Target: Alpha galactosidase C-terminal beta sandwich domain-containing protein, from unclassified Roseateles (possibly one domain of it): MRLAAPLIAGNDLSKMDAETLRFLTNKDVIAVDQDPLGKQGHRTLKEGDLEVWVRPLSGGEHAVVLFNRGKTPANIKVAWELLQLPVDQKADVKDLWSKKVTKNVSGSYGGKVAPHGVIMVRITPLR

Starting binder, a 65-residue minibinder: VSFRRIRRTLIRYAARRPSRPEARDRSYINFLLAHLFVGPDDDPETEREFDRAVRALERALERDR

Predicted complex (target, then binder):
């Protein structure tokens, strides 16, 4: 489950707003914003209503947003090529809403993104 | 558009007790959260999109007064 989805399905609007406030005070989000590399994020891919945003971080990490501006669910992924990583590079992916870590990912990462929804992750290459 | 303005607007919107945000408001919220997460973009068109999204939420807050 991606957190962008919970703001839609049956949730009380005050709970959705509280989740947004929780995101804005989220330590992982703050850490990305304060990353010492100081690089900006960019929309590295746009295919219609589907977008991939990437921000390089220190230590070869990347902050990635998979954004569905459309009205229907869609699968969105980021290929390691967009992160300037070898296709066989292993990485851990932390979802910043769910806090779930997907370990030993290679090649690409993605999932089904709800309408108007996002997936926000931090991708950490393994040594 | 500044990070502080986006953050303040999102906080104000989240603190409001709306009955039901429209899908457009949800899209603006998620777009602005993406901006906070990955930071500003060099592309002027993208920065205008962020500004429009902030203004749309500010107008929604004014209508609830």
């Amino acid at each position: 489950m991606r957190l962008a989805a919970p703001l839609i399905a049956g949730n009380d609007l005050s709970k959705m707003d509280a989740e947004t406030l929780r995101f804005l005070t989220n330590k992982d989000v703050i850490a990305v914003d304060q990353d010492p590399l100081g690089k900006q994020g960019h929309r590295t891919l746009k295919e219609g209503d589907l977008e991939v945003w990437v921000r390089p971080l220190s230590g070869g990490e990347h902050a990635v947003v998979l954004f569905n501006r459309g009205k229907t669910p869609a699968n969105i992924k980021v290929a390691w090529e967009l992160l300037q990583l070898p296709v066989d590079q292993k990485a851990d992916v932390k979802d910043l809403w769910s806090k779930k870590v997907t370990k030993n990912v290679s090649g690409s990462y993605g999932g089904k993104v709800a309408p108007h929804g996002v997936i926000m992750v931090r991708i950490t290459p393994l040594r | 558009v500044s990070f502080r303005r986006i953050r303040r607007t999102l906080i104000r919107y989240a603190a409001r007790r709306p009955s039901r945000p429209e899908a457009r408001d949800r899209s603006y919220i998620n777009f602005l959260l993406a901006h906070l997460f990955v930071g500003p973009d060099d592309d002027p068109e993208t920065e205008r999109e962020f500004d429009r999204a902030v203004r749309a939420l500010e107008r929604a807050l004014e209508r609830d007064r």

Every structure and every effect on binding described here was computed; nothing was measured.

## Round 1: F37L, T46V

Phe37, in the middle of the binder's helix 2, sat in a broad nonpolar pocket formed by the target's Phe23, Val29, Val32, Ala63, Val65, Leu96, Met120 and Val121. Thr46, in helix 3, hydrogen-bonded to the target's Arg43 and lay against its Trp53. Changing both together was predicted to leave binding essentially unchanged, so the starting design remained the running best. Leu37 still reached Val32, Ala63, Val65, Leu96 and Met120, while Val46 kept Trp53 but lost the hydrogen bond. Leucine is also nonpolar, which probably explains why the pocket tolerated it.

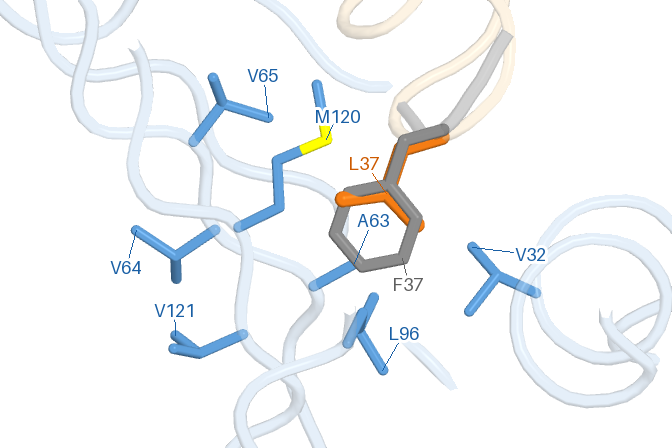
F37L in close-up, with the old side chain gray, the new one orange and target residues, including Val32, Val65 and Met120, blue. Dashes in these pictures mark polar contacts in a single prediction; the description keeps to bonds found in a majority of the models.

## Round 2: F3D, R16N, F37V

Phe3, near the start of helix 1, rested on the target's Asp33. Arg16, in the loop after that helix, had no lasting contact with the target, and Phe37 filled the pocket described above. This triple substitution was predicted to bind about as well as the running best, which stayed in place. Asp3 put a second negative charge near the target's Asp33, but the binder's Arg7 now formed a salt bridge with Asp33 and hydrogen-bonded to the backbone of Leu24. That new attraction may have offset the repulsion. Val37 touched only Phe23, Val65 and Leu96, and its backbone hydrogen-bonded to Arg55. Asn16 remained without a lasting contact.

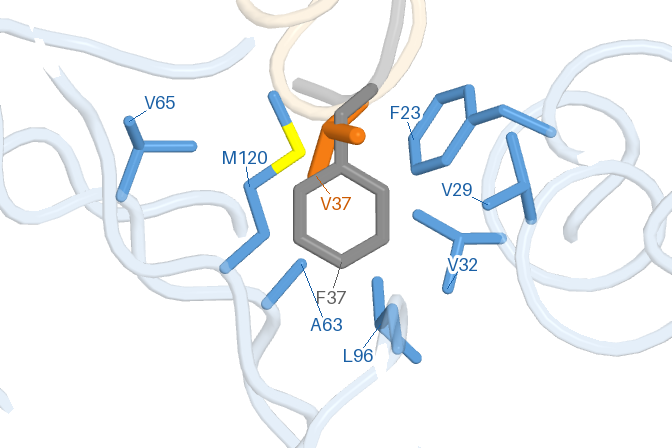
F37V in close-up, beside the target's Phe23, Val29, Val65 and Met120.

## Round 3: V38M

Val38, the neighbor of Phe37 in helix 2, shared a backbone-to-backbone hydrogen bond with the target's Gly41, and its side chain lay against Trp53 and Arg55. On its own, this substitution brought no clear predicted change in binding, and the running best was kept. Met38 preserved the backbone bond and extended its contacts to Gly41, Val54 and Ala63, and the backbone of Phe37 gained a hydrogen bond to Arg55. Elsewhere, the binder's Phe3 lost Asp33, Pro40 lost Gln40, and Asp41 lost its hydrogen bond to the backbone of Arg43. The longer side chain's gains were probably balanced by those losses.

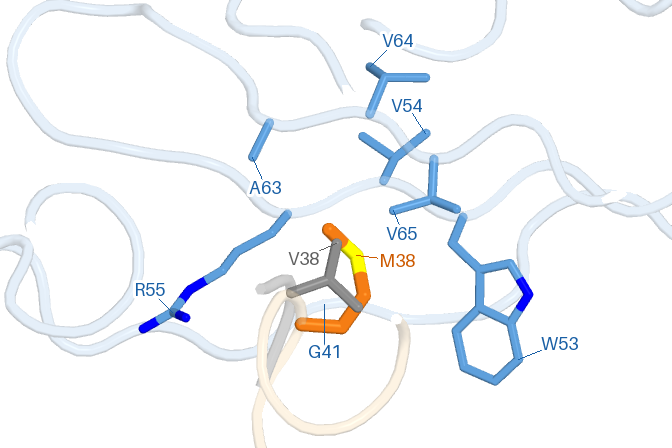
V38M in close-up, beside the target's Gly41, Trp53, Val54, Arg55 and Ala63.

## Round 4: F37K, F50M

Phe37 still occupied its nonpolar pocket, and Phe50, in helix 3, lay against the target's Trp53. Together, these substitutions were predicted to impair binding, so neither was carried forward. The model could not place the altered side chains reliably, which leaves their new contacts unknown. Lysine's positive charge is likely a poor match for the nonpolar surroundings of position 37, although the part played by Met50 cannot be separated.

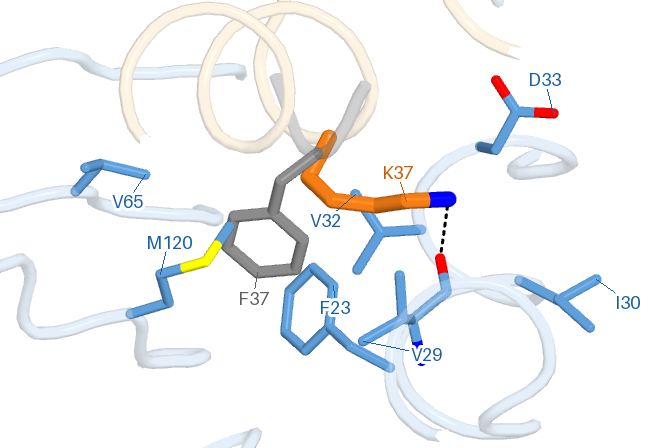
F37K in close-up, beside the target's Phe23, Val29, Val32, Val65 and Met120.

## Round 5: R20A, L33Q, L36F

Arg20, in the loop between helices 1 and 2, had no lasting contact with the target. In helix 2, Leu33 lay against the target's Phe23 and Trp97, and Leu36 made only slight contact with Leu24 and Asp33. The three changes were predicted to diminish binding, and the running best stood. None of the new residues had a dependable modelled position. Gln33 may have given up nonpolar contact without offering a charge in return, but the other two substitutions could also have contributed.

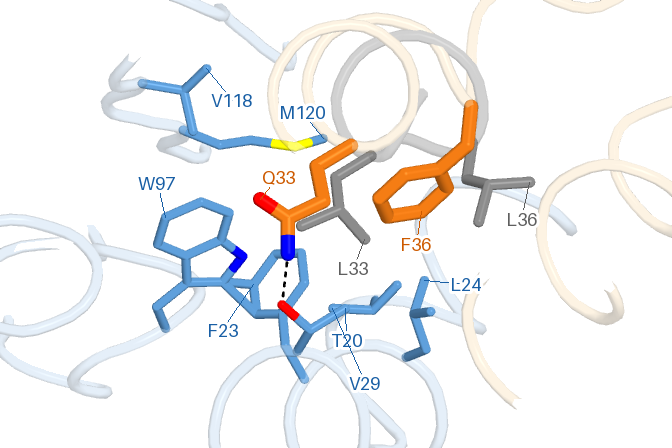
L33Q and L36F in close-up, near the target's Phe23, Leu24 and Trp97.

## Round 6: L10Y, R26T

Leu10, in helix 1, lay against the target's Leu24. Arg26, early in helix 2, made a slight contact with His116. Binding was predicted to be impaired by this pair, and the running best did not change. The modelled placement was too uncertain to describe new contacts. Tyrosine is larger than leucine and carries a polar group, so it may have fitted poorly beside Leu24, but the loss of Arg26 is an equally open explanation.

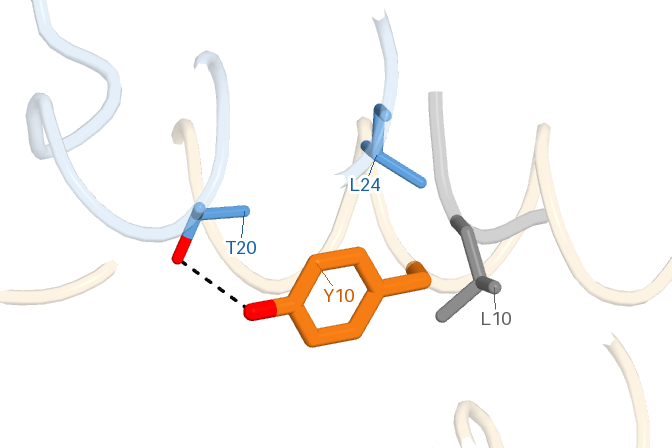
L10Y in close-up, beside the target's Thr20 and Leu24.

## Round 7: N30T, T46G

Asn30, in helix 2, touched the target's Phe67 and Val118, and its side chain hydrogen-bonded to the backbone of His116. Thr46 held its hydrogen bond to Arg43 and its contact with Trp53. The model expected no real difference in binding from the two substitutions, and they were not adopted. Thr30 touched Gly117 and Val118 but lost the hydrogen bond, while Gly46 had no lasting contact. The binder's Val38 gained Val54, and Pro40 exchanged Gln40 for His42 and Trp53. Asp41 lost its hydrogen bond to the backbone of Arg43, and Phe50 lost Trp53. These gains and losses may have roughly cancelled.

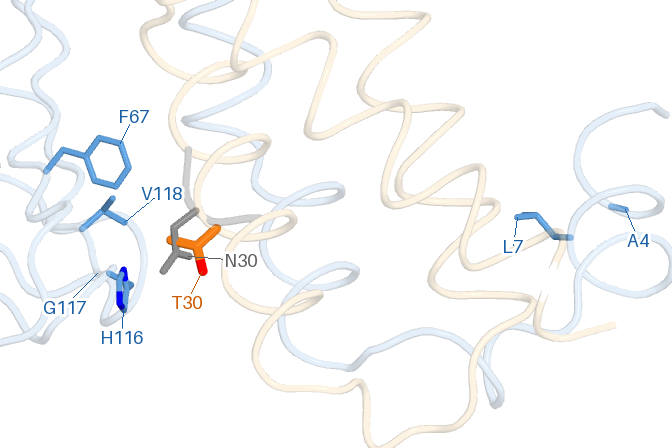
N30T in close-up, near the target's Phe67, His116, Gly117 and Val118.

## Round 8: L33R, A34L, F37V

All three positions are in helix 2. Leu33 touched the target's Phe23 and Trp97, Ala34 touched Val65, and Phe37 filled its wide pocket. The combination was predicted to improve binding, and all three substitutions entered the running best. Arg33 formed a salt bridge with Glu19 and kept contact with Phe23. Leu34 reached Trp53, Val65 and Phe67. Val37 retained Phe23 and Val65, and its backbone hydrogen-bonded to Arg55. The binder's Arg7 also gained Leu24, while Asp41 lost its bond to the backbone of Arg43. The opposite charges of Arg33 and Glu19 and the larger nonpolar surface of Leu34 are both plausible sources of the gain, which cannot be assigned to either one.

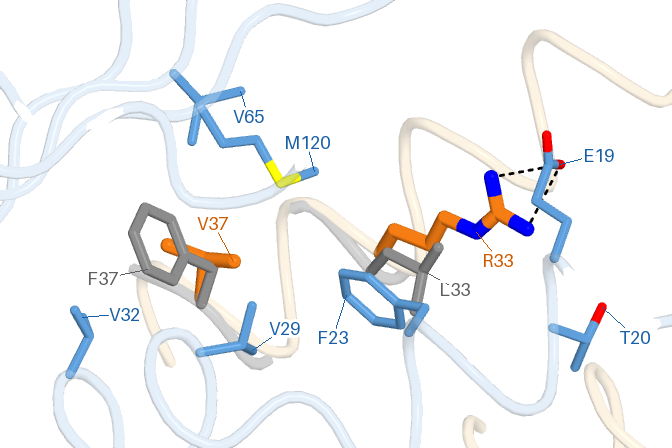
L33R and F37V in close-up, near the target's Glu19, Phe23, Val65 and Met120.

## Round 9: L10R, S27N, D41N

In the new running best, Leu10 made only light contact with the target's Thr20. Ser27, in helix 2, touched and hydrogen-bonded to His116. Asp41, in the loop before helix 3, lightly met Gln40, Gly41, His42, Arg43 and Trp53. Making all three changes was predicted to impair binding severely, and the running best was retained. No trustworthy arrangement emerged for the new side chains. The contacts therefore cannot explain the drop or show which substitution mattered most.

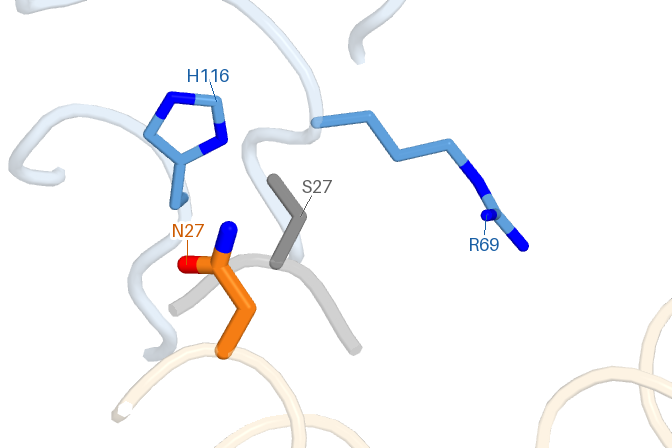
S27N in close-up, beside the target's Arg69 and His116.

## Round 10: L34K, V37I

Leu34 lay among the target's Trp53, Val65 and Phe67. Val37 touched Phe23 and Val65, with its backbone bonded to Arg55. A large loss of binding was predicted for this pair, which was dropped. Lys34 still met the same three residues, and Ile37 added Val29, Leu96 and Met120 to its contacts. However, the binder's Phe31 lost Trp53 and Glu49 lost its salt bridge with Arg43. Leu10 gained Leu24 as Arg7 lost it. A charged lysine in a largely nonpolar patch is the likelier problem, though the pair was not tested separately.

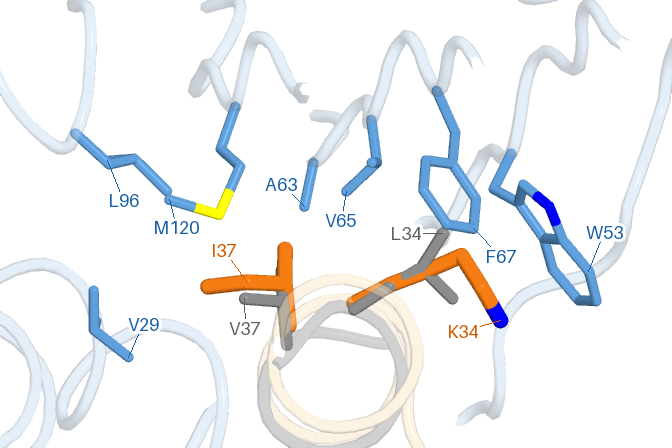
L34K and V37I in close-up, near the target's Trp53, Val65, Phe67 and Met120.

## Round 11: R17E, L34F, V37A

Arg17, in the loop after helix 1, made slight contact with the target's Asp17. Leu34 and Val37 held the nonpolar contacts described in the previous round. Together, the three substitutions were predicted to diminish binding greatly, and the running best stayed as it was. Their new positions were not modelled reliably. Glu17 would bring a negative charge towards the negative Asp17, which may have hurt, but the changes at 34 and 37 are confounded with it.

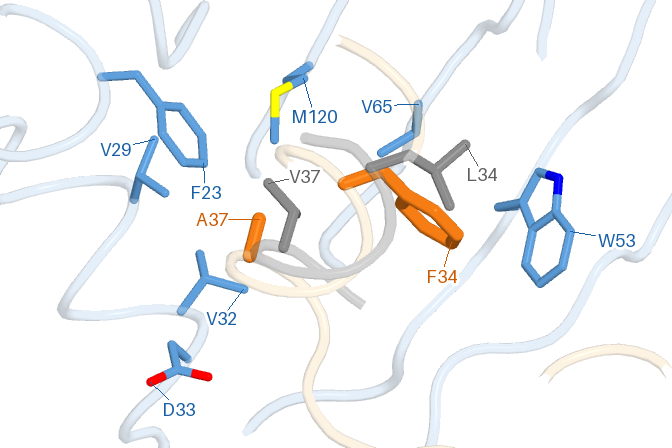
L34F and V37A in close-up, near the target's Phe23, Trp53, Val65 and Met120.

## Round 12: F31I

Phe31, in helix 2, lay against the target's Trp53, Phe67 and Arg69. This lone substitution was predicted to impair binding, so Phe31 was kept. Ile31 touched only Phe67. Around it, the binder's Arg26 lost His116, Asn30 lost Val118, and Glu49 lost its salt bridge with Arg43. Isoleucine is smaller than phenylalanine and not aromatic, which probably explains the lost contact with Trp53 and Arg69.

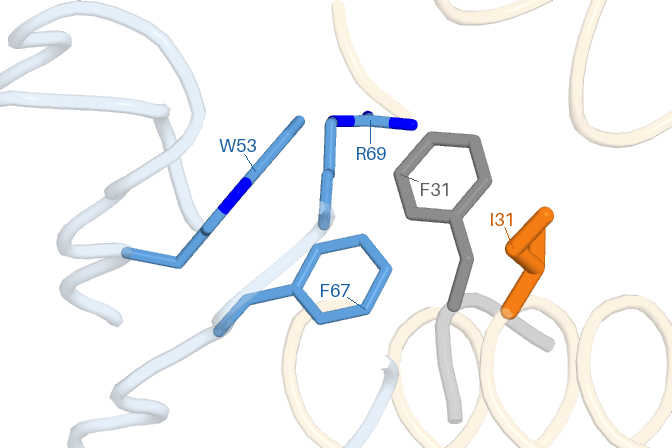
F31I in close-up, beside the target's Trp53, Phe67 and Arg69.

## Round 13: P21R

Pro21, in the loop before helix 2, had touched the target's Met16 in the starting design but had no lasting contact in the running best. Replacing it alone was predicted to boost binding, and Arg21 was carried forward. The new side chain had no lasting contact either, so the modelled contacts do not explain the gain.

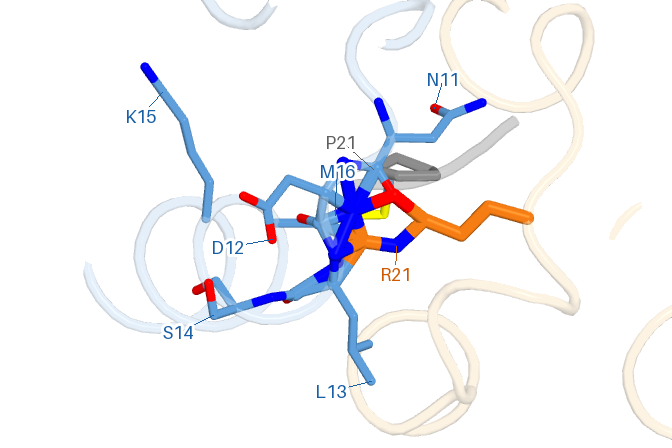
P21R in close-up, with the old binder laid onto the new pose, near the target's Asp12, Lys15 and Met16.

## Round 14: R21L, V38A, P40I

Arg21 had no lasting contact. Val38 touched the target's Trp53 and Arg55 and shared its backbone bond with Gly41, while Pro40, in the loop after helix 2, lay against Gln40. The trio was predicted to weaken binding, and the running best was unchanged. Leu21 found no lasting contact. Ala38 kept only the backbone bond, and the backbone of Ile40 hydrogen-bonded to Gln40. The binder's Ala23 gained His116. Alanine's small side chain probably cost the contacts with Trp53 and Arg55, but the loss of Arg21 may also have mattered.

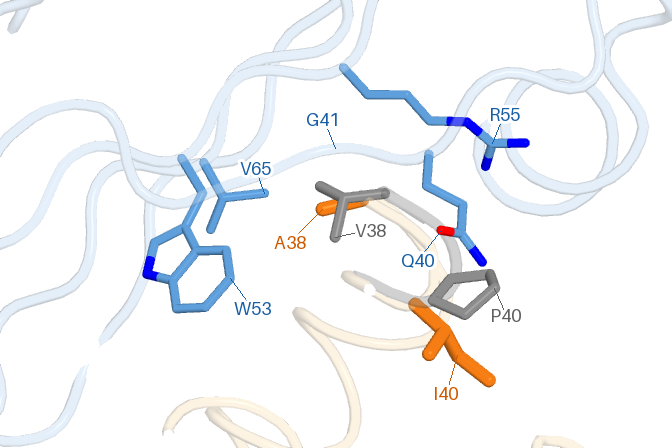
V38A and P40I in close-up, near the target's Gln40, Gly41, Trp53 and Arg55.

## Round 15: L10V, E22A, R33I

Leu10 brushed the target's Thr20, and Glu22, in the loop before helix 2, had no lasting contact. Arg33 held its salt bridge with Glu19 and its contact with Phe23. This set was predicted to impair binding by a wide margin and was not adopted. Val10 made the same light contact, and Ala22 made none that lasted. Ile33 touched Phe23 and Met120, and the binder's Val37 gained Met120. Arg26 lost a salt bridge with Glu19, and Leu36 lost Phe23. Uncharged isoleucine cannot pair with Glu19, a likely part of the loss.

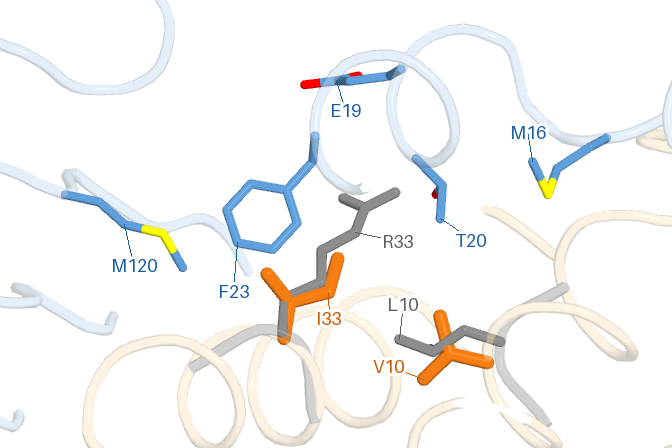
L10V and R33I in close-up, near the target's Glu19, Thr20, Phe23 and Met120.

## Round 16: S27E, V38M

Ser27 touched and hydrogen-bonded to the target's His116. Val38 lay against Trp53 and Arg55, with its backbone bonded to Gly41. The two substitutions together were predicted to improve binding, and both joined the running best. Glu27 formed a salt bridge with Arg69 and also touched Phe67 and His116. Met38 kept the backbone bond and added Gly41, Val54 and Ala63 to its contacts. The binder's Arg21 gained Asp17, while Asp41 lost His42. The opposite charges of Glu27 and Arg69 offer a likely reason. V38M alone had made no clear difference in round 3, although the surrounding design was different then.

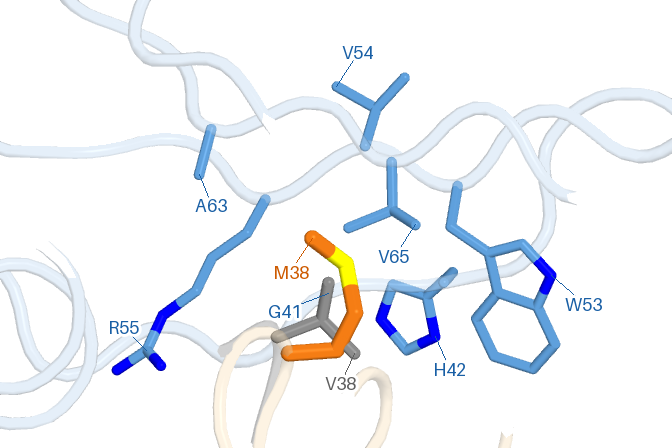
V38M in close-up, beside the target's Gly41, Trp53, Val54, Arg55 and Ala63.

## Round 17: A23P, E47R

Ala23, at the beginning of helix 2, and Glu47, in helix 3, both lacked lasting contact with the target. Changing them was predicted to diminish binding severely, and the running best was kept. Pro23 only grazed His116, and Arg47 touched nothing for long. The contacts do not account for so large a drop.

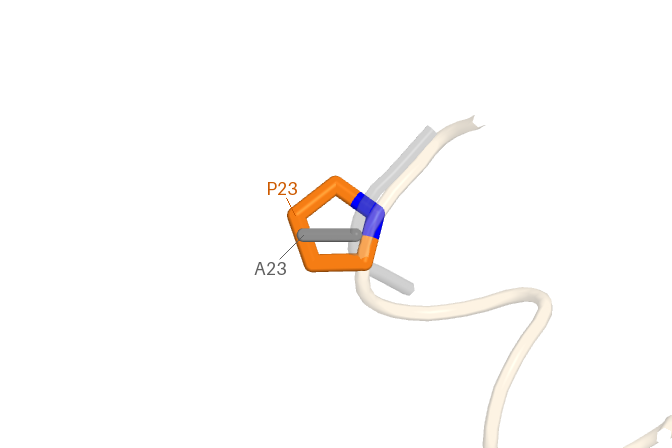
A23P in close-up, with no target residue close enough to be drawn.

## Final design

The design from round 16 was the overall best, with a large predicted gain over the start. It carries P21R, S27E, L33R, A34L, F37V and V38M.

Final binder: VSFRRIRRTLIRYAARRPSRREARDREYINFLRLHLVMGPDDDPETEREFDRAVRALERALERDR

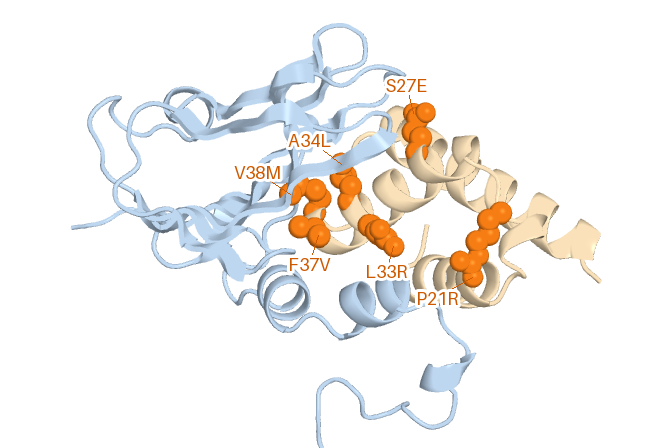
The whole final complex, with the target pale blue, the binder pale orange and the side chains that differ from the start shown as orange spheres.

## What this target wants from a binder

The predictions favor a helix 2 that combines nonpolar contacts with well-placed charges. Its Phe31 should stay large and aromatic against the target's Trp53 and Phe67; isoleucine there, tested alone, was predicted to weaken binding. Position 34 appears to suit leucine, which meets Trp53, Val65 and Phe67. Lysine and phenylalanine both appeared in sets with large predicted losses, but never alone.

Position 37 tolerated phenylalanine, leucine and valine. Lysine and alanine appeared only in losing sets, so a mid-sized or large nonpolar side chain is the safer choice. Isoleucine is unresolved, because it was tried only beside L34K. At 38, methionine spans Trp53, Val54 and Ala63, while the backbone bond to Gly41 is worth preserving.

The charges should complement the target's. Arg33 pairs with Glu19, Glu27 with Arg69, and Glu49 with Arg43 and Arg69. Arg26 also pairs with Glu19 in the final model. Arg21 has the clearest individual support, since P21R was predicted to help on its own; its salt bridge with Asp17 appears in the final model, but not in the round that introduced it.

Some positions call for caution. Every change at Leu10 came in a losing set, as did the changes at Ala23 and Asp41, though none was isolated. Thr46 seems more forgiving: valine and glycine each came in pairs with no clear predicted effect. Overall, the predictions favor keeping charge out of the nonpolar patch around Trp53, Val65 and Phe67, and placing it where an opposite charge on the target can meet it.